Side-chain swaps in a minibinder against a Methylococcaceae methyltransferase domain protein

The starting design was a helical minibinder of 66 residues, modelled with its third and fourth helices against a Methylococcaceae protein containing a methylated-DNA-[protein]-cysteine S-methyltransferase DNA-binding domain. Every structure and effect described here was computed rather than measured.

Target sequence: MTFSVEWVDTAEGLQDSQIINLPFADMKIDRRGDVIVSADWVLSADPVTKQQTDATMTSDWLACWQQADKTTSLKLLKQGTSYQFKVWQELLKIPFGYTMTYKALALQIGSGARAIGNACKKNPYPLIIPCHRIVAAHGLGGYSGETQGDLVAIKRKLLAAEAMFKYVS

Starting design: MTREERKKILREILLEIKETGDYEKVFKKYKVPLKYKVFIKEAYKRIENMGESLESAVNFLAWLFD

The two are predicted to dock like this:
């Protein structure tokens, strides 16, 4: 699954929230006009009731799983510190179906594994910016600041789903 | 629905795809939601092309969709 990200400095227009249906979790997408301003996993304890499902966006995102060469173009509001943005840009380079360790990425950009982990915790666009592709040397590691529970379960399912499609041609 | 109920339905779906060779007919019959179709197709391809057992595919999909 590949997203082509265009970073924009401002987001103007009507505010809208949509639900993207994935098989192992739903994702809430918040937009202003055509710019995404946040993405959040919908956890089982959250009240998910009145927001409309976006069938077209769901279909487009699922098609990226089927077609390794399919790219979905997205406008994201640029946010975070300069350091966080550097980390998120490096995460975007990790290919579908591949992972890196916190240590490996830290070495690559002259940083530390804890600082990489903190930047991943602050990722405003999970899935799109693939922080799930960063793992510990001996296991999955955390996801979105958790080491157990629903978010780590989503990370495990994301990685398993990507591995399922990695070798299909 | 329980994990075991999901396994039973997934097993029926995968077996009927094998028998008919027609994903869309089977998905329509079982009213399979869009979000699951992509993964069921891929699991079936792994059975056919990579030697994955039916039960392994059923267990994986049931877990993935849970």
């Amino acid at each position: 699954m590949t997203f082509s990200v265009e970073w924009v400095d401002t987001a103007e227009g009507l505010q809208d929230s949509q639900i993207i249906n994935l098989p192992f979790a739903d994702m809430k997408i918040d937009r202003r006009g055509d710019v995404i301003v946040s993405a959040d996993w919908v956890l089982s304890a959250d009240p998910v009731t009145k927001q409309q499902t976006d069938a077209t966006m769901t279909s487009d995102w699922l098609a990226c799983w089927q077609q390794a060469d399919k790219t979905t173009s997205l406008k994201l509001l640029k946010q975070g510190t300069s350091y966080q943005f550097k980390v998120w840009q490096e995460l975007l380079k990790i290919p579908f179906g591949y992972t890196m360790t916190y240590k490996a990425l830290a070495l690559q950009i002259g940083s530390g594994a804890r600082a990489i982990g903190n930047a991943c915790k602050k990722n405003p666009y999970p899935l799109i910016i693939p922080c799930h592709r960063i793992v510990a040397a001996h296991g999955l590691g955390g996801y979105s600041g958790e080491t157990q529970g629903d978010l780590v379960a989503i990370k495990r399912k994301l990685l398993a789903a990507e591995a399922m499609f990695k070798y299909v041609s | 629905m329980t994990r075991e109920e999901r396994k039973k339905i997934l097993r029926e779906i995968l077996l009927e795809i094998k028998e008919t060779g027609d994903y869309e007919k089977v998905f329509k019959k079982y009213k399979v939601p869009l979000k699951y179709k992509v993964f069921i197709k891929e699991a079936y391809k792994r059975i056919e092309n990579m030697g994955e057992s039916l039960e392994s595919a059923v267990n994986f999909l049931a877990w993935l969709f849970d």

From the third helix, binder Lys35, Tyr36 and Phe39 gathered around target Pro23, with Phe39 also reaching target Trp65 and Phe165. Binder Glu42 and Arg46 lay against target Met164. From the fourth helix, binder Phe60, Trp63 and Leu64 covered the target helix between Arg156 and Met164. Each variant was compared with the best design up to that point, termed the reference.

Binding after Y36I and D66N was predicted to be much weaker. In the reference, binder Tyr36 rested on target Pro23, and the backbone of the terminal Asp66 was hydrogen-bonded to target Lys157. The variant could not be placed reliably. Losing either an aromatic ring beside proline or a negative charge near lysine could have been responsible.

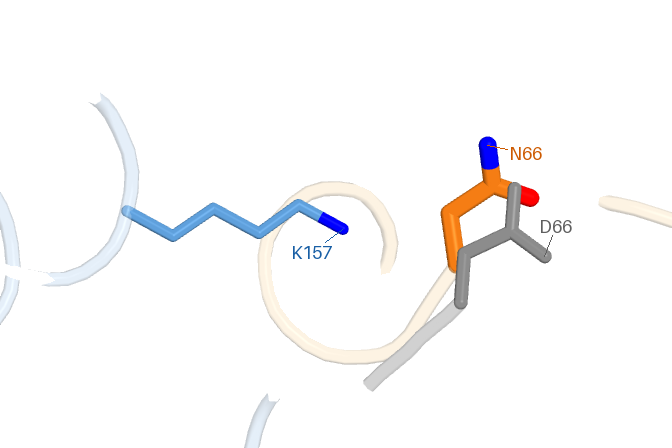
D66N beside target Lys157, with the old side chain in gray, the new one in orange and the target in blue. Here and below, any dashes link polar atoms that lie close in one sampled model; a bond that most other predictions lack is treated as absent in the text.

The R46M change seemed to hurt predicted binding. Arg46, on the binder's third helix, had touched target Met164, whereas methionine also reached Phe165 and Val168. However, binder Val38 lost target Phe165 and binder Glu42 lost target Met164, so the wider nonpolar contact may have come at its neighbours' expense.

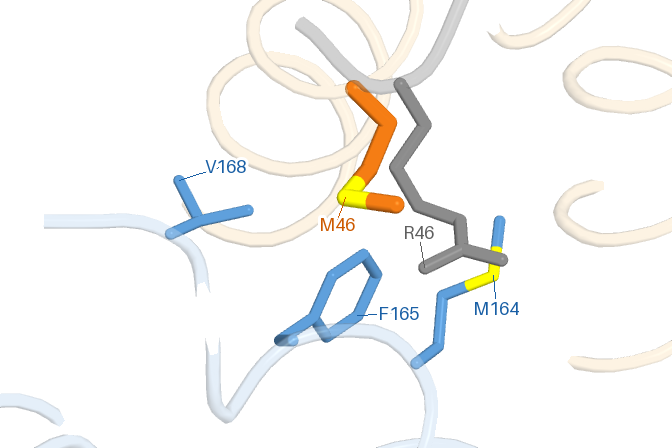
R46M with target Met164, Phe165 and Val168.

The computed outcome of L14F with E42Q was a gain in binding, and this variant became the reference. Position 14, in the binder's first helix, had no persistent target contact with either side chain. Glu42 had lain against target Met164, Phe165 and Val168; glutamine kept the first two and hydrogen-bonded to the Met164 backbone. A neutral amide able to donate a hydrogen bond plausibly suited this greasy patch better than a carboxylate, although neither swap was tested alone.

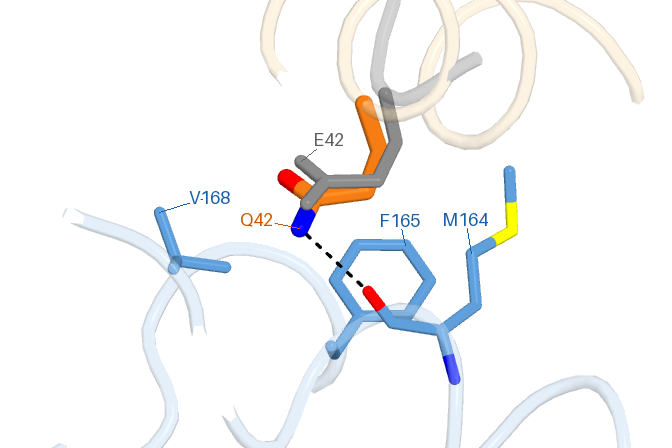
E42Q with target Met164, Phe165 and Val168.

Modelled binding after N49D and F65M was far weaker. Binder Asn49 had only grazed target Ser169, while binder Phe65 had leaned on target Pro23. No dependable arrangement emerged, leaving it open whether the added charge or the missing ring mattered more.

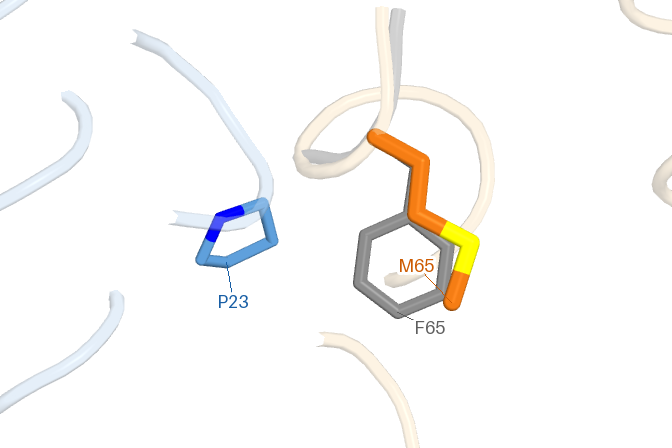
F65M beside target Pro23.

The paired F60L and L64Y changes seemed to hurt the predicted interaction badly. On the binder's fourth helix, Phe60 had covered target Ala160 and Met164, and Leu64 had sat between target Phe24 and Lys157. The variant found no convincing placement. Leucine may have underfilled the first site, or tyrosine crowded the second.

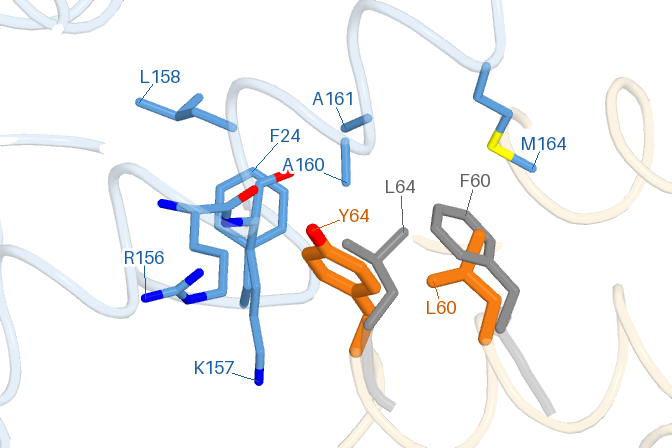
F60L and L64Y laid onto the reference pose, with target residues including Phe24, Lys157, Ala160 and Met164.

The expected outcome of Q42I was a loss of binding. Isoleucine touched target Met164 and Phe165, as binder Gln42 had, and added Val168, but it could not reproduce the hydrogen bond to the Met164 backbone. This suggested that a polar tip was worth more here than extra hydrocarbon.

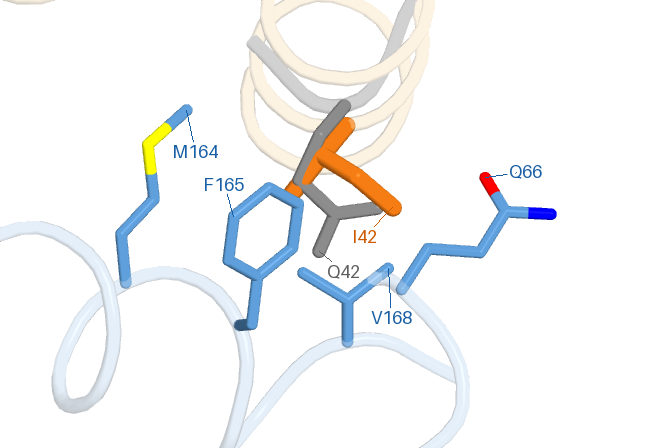
Q42I with target Gln66, Met164, Phe165 and Val168.

Binding after F60N was computed to be much weaker. Where the binder's phenyl ring had spanned target Ala160 and Met164, asparagine held no lasting contact. A short amide was presumably both too small and too polar for that surface.

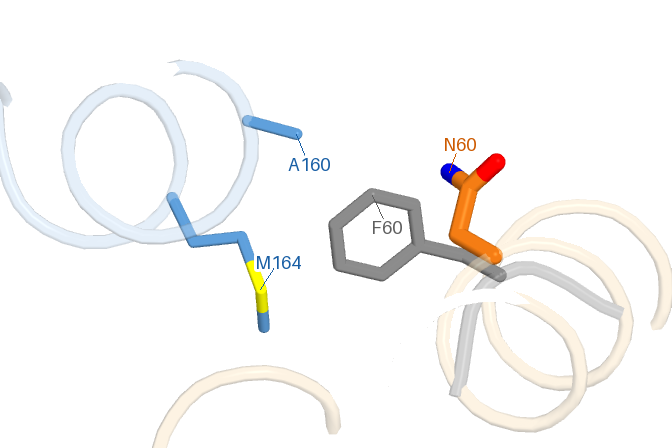
F60N with target Ala160 and Met164.

The F60S change also appeared to hurt greatly in the prediction, and the binder no longer had a well-defined position. Serine offered even less material to cover target Ala160 and Met164, supporting the inference that this site needed a large hydrophobic group.

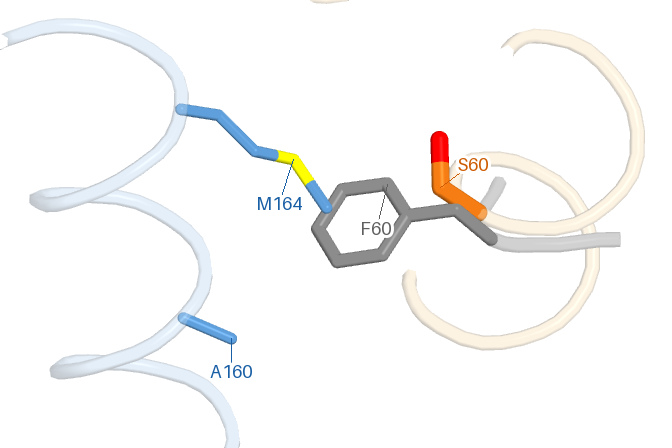
F60S with target Ala160 and Met164.

The predicted outcome of W63G was a large loss of binding. Binder Trp63 had stretched across target Arg156, Lys157 and Ala160, with a backbone hydrogen bond to Lys157, and the variant could not be positioned with confidence. Glycine removed a broad ring suited to the aliphatic stems of arginine and lysine, and may also have loosened the fourth helix.

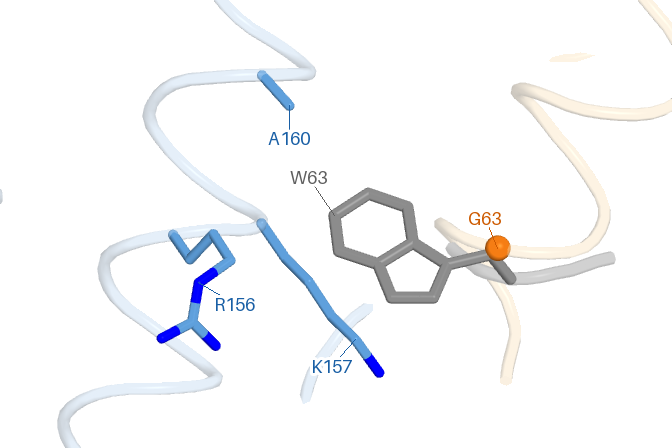
W63G with target Arg156, Lys157 and Ala160.

Binding after F39A and L64A was expected to be far weaker. Binder Phe39 had bridged target Pro23, Trp65, Met164 and Phe165, while binder Leu64 had met target Phe24 and Lys157. No reliable complex was obtained. Two methyl groups probably left the hydrophobic centre underfilled, though the share of each swap was unknown.

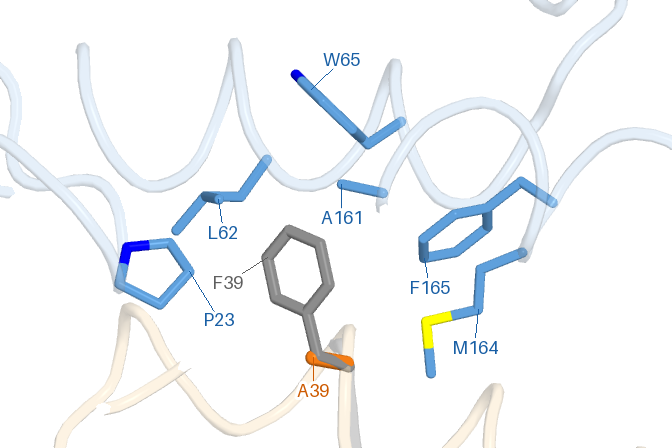
F39A laid onto the reference pose, with target residues including Pro23, Trp65, Met164 and Phe165.

The A43M change seemed to help predicted binding and was carried forward. Ala43, on the binder's third helix, had scarcely reached target Met164, whereas methionine settled against both Met164 and Phe165. Binder Arg46 and Phe60 also gained contact with Phe165, and Arg46 took over the hydrogen bond to the Met164 backbone from Gln42. Although binder Gln42 left Met164 and binder Val38 left Phe165, filling a gap with a flexible nonpolar chain apparently outweighed those losses.

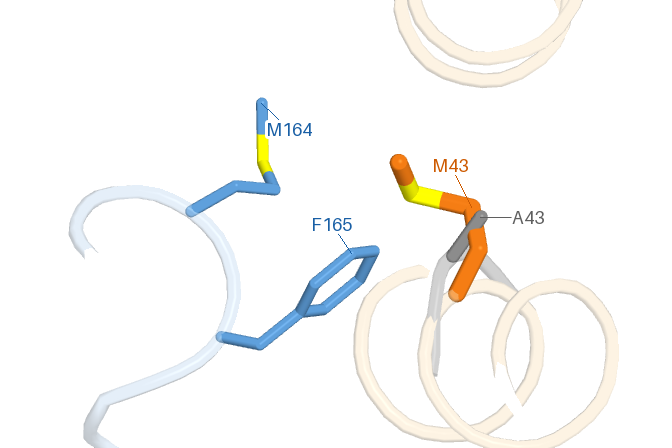
A43M with target Met164 and Phe165.

The modelled outcome of K45F with F60V was a large loss of binding. Binder position 45 touched target Val168 as either lysine or phenylalanine. Binder Val60 retained only target Met164, giving up Ala160 and Phe165. The shrunken contact agreed with the other replacements of Phe60, but a contribution from K45F could not be excluded.

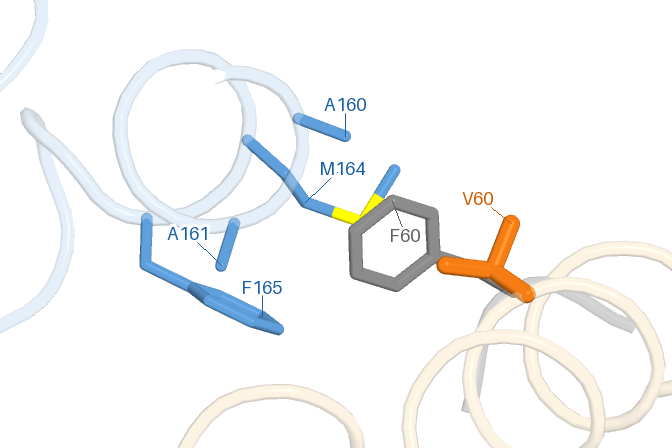
F60V with target Ala160, Ala161, Met164 and Phe165.

Predicted binding after W63S and L64E was much weaker. Serine lost the contacts of binder Trp63, and glutamate exchanged the packing of binder Leu64 on target Phe24, Lys157 and Ala161 for a salt bridge to target Arg156. Binder Asp66 likewise traded its backbone hydrogen bond for a salt bridge to Lys157. Exposed charge pairs seemed a poor substitute for buried nonpolar surface, even beside basic residues.

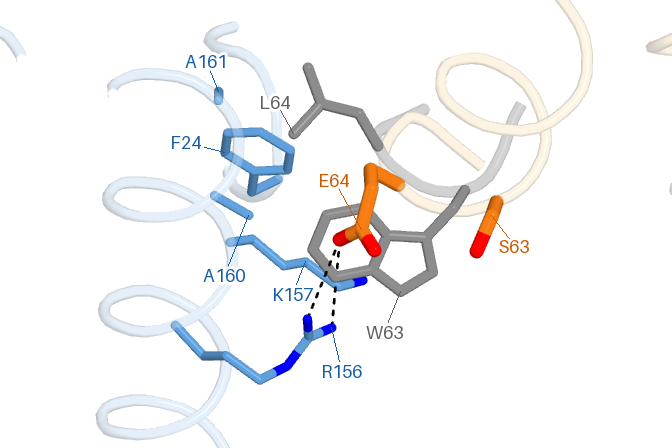
W63S and L64E with target Phe24, Arg156, Lys157, Ala160 and Ala161.

The D66E change seemed to do essentially nothing to computed binding, and aspartate was retained. The binder's terminal glutamate only brushed target Lys157, without the earlier backbone hydrogen bond. That bond was therefore probably dispensable, at least while the residue remained acidic.

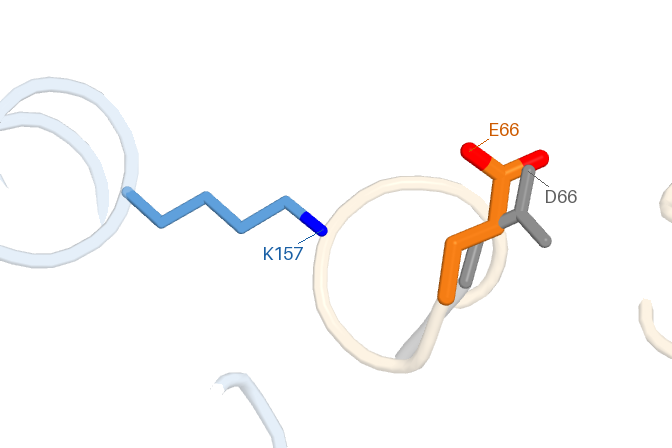
D66E beside target Lys157.

The outcome of L61M was a predicted loss of binding. Leu61, on the binder's fourth helix, had been only marginally in touch with target Phe165, and methionine was equally marginal against Met164. Nearby, binder Met43 lost target Phe165 and binder Arg46 lost its hydrogen bond, although binder Leu34, Val38 and Phe39 gained contacts. The effect was probably indirect, through the packing of the binder's own helices.

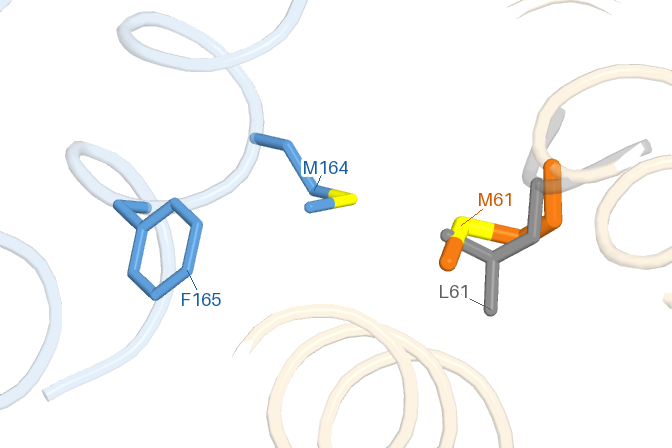
L61M with target Met164 and Phe165.

Binding after L61F was modelled as far weaker. Like leucine, the ring hardly met target Phe165, so its target contacts did not explain the result. Together with L61M, it suggested that leucine's shape mattered within the binder.

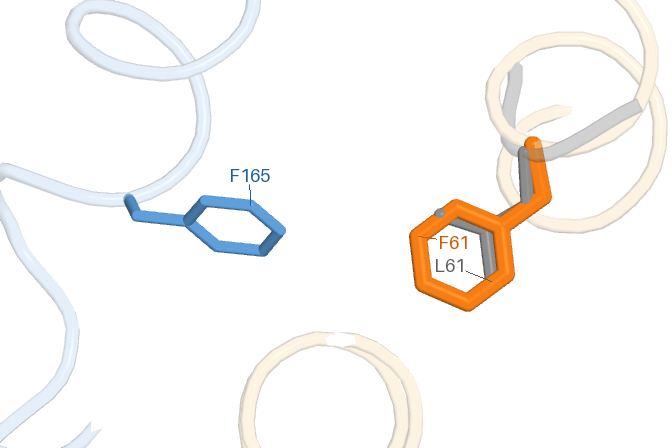
L61F beside target Phe165.

The S53P change seemed to help in the prediction and was kept. Neither serine nor proline at this binder loop position made sustained contact with the target. Proline may have stiffened the connection between the two binding helices, but the contacts offered no explanation.

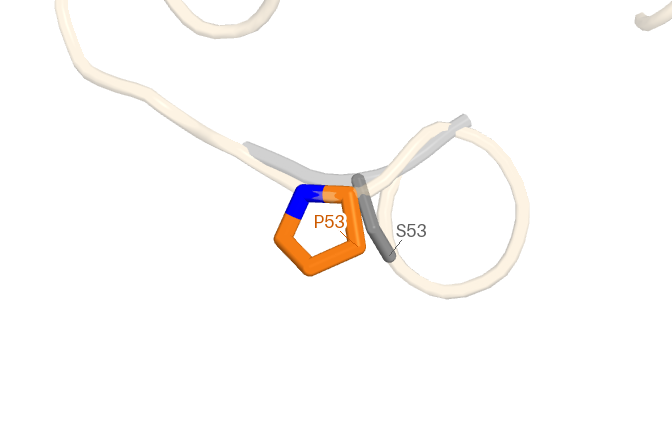
S53P, with no target residue close enough to be drawn.

This variant was the best overall, combining L14F, E42Q, A43M and S53P. Its interface was modelled with confidence, and its predicted binding was far stronger than that of the starting design.

Final design: MTREERKKILREIFLEIKETGDYEKVFKKYKVPLKYKVFIKQMYKRIENMGEPLESAVNFLAWLFD

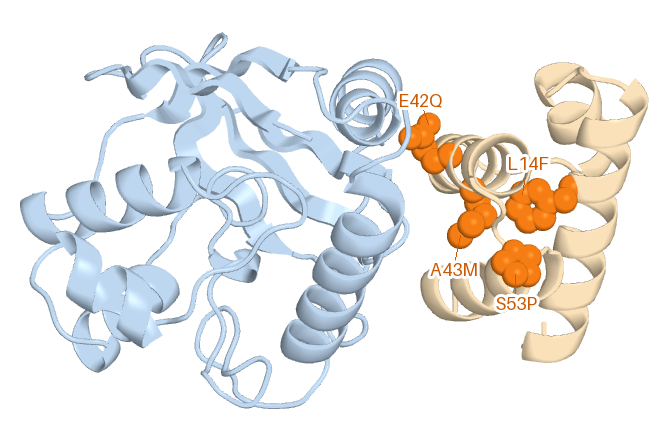
The final complex, with the target in pale blue, the binder in pale orange and side chains differing from the start as orange spheres.

The predictions favoured broad nonpolar coverage of the target surface formed by Pro23, Phe24, Ala160, Ala161, Met164 and Phe165. On the binder, this meant a large aromatic at position 60, methionine at 43 to reach Met164 and Phe165, and tryptophan at 63 across target Arg156 and Lys157. Binder Phe39 and Leu64 completed the centre, with Tyr36 and Phe65 against target Pro23, although these four were changed only in paired swaps.

At the edge of this patch, the predictions favoured long side chains able to donate hydrogen bonds: in the final model, binder Gln42 and Arg46 bonded to the backbones of target Gln66 and Met164, respectively. Behind the interface they favoured leucine at binder position 61 and proline at 53, while either acidic residue served at 66. They disfavoured shrinking the central aromatics, replacing the polar edge with hydrocarbon, and trading hydrophobic packing for salt bridges.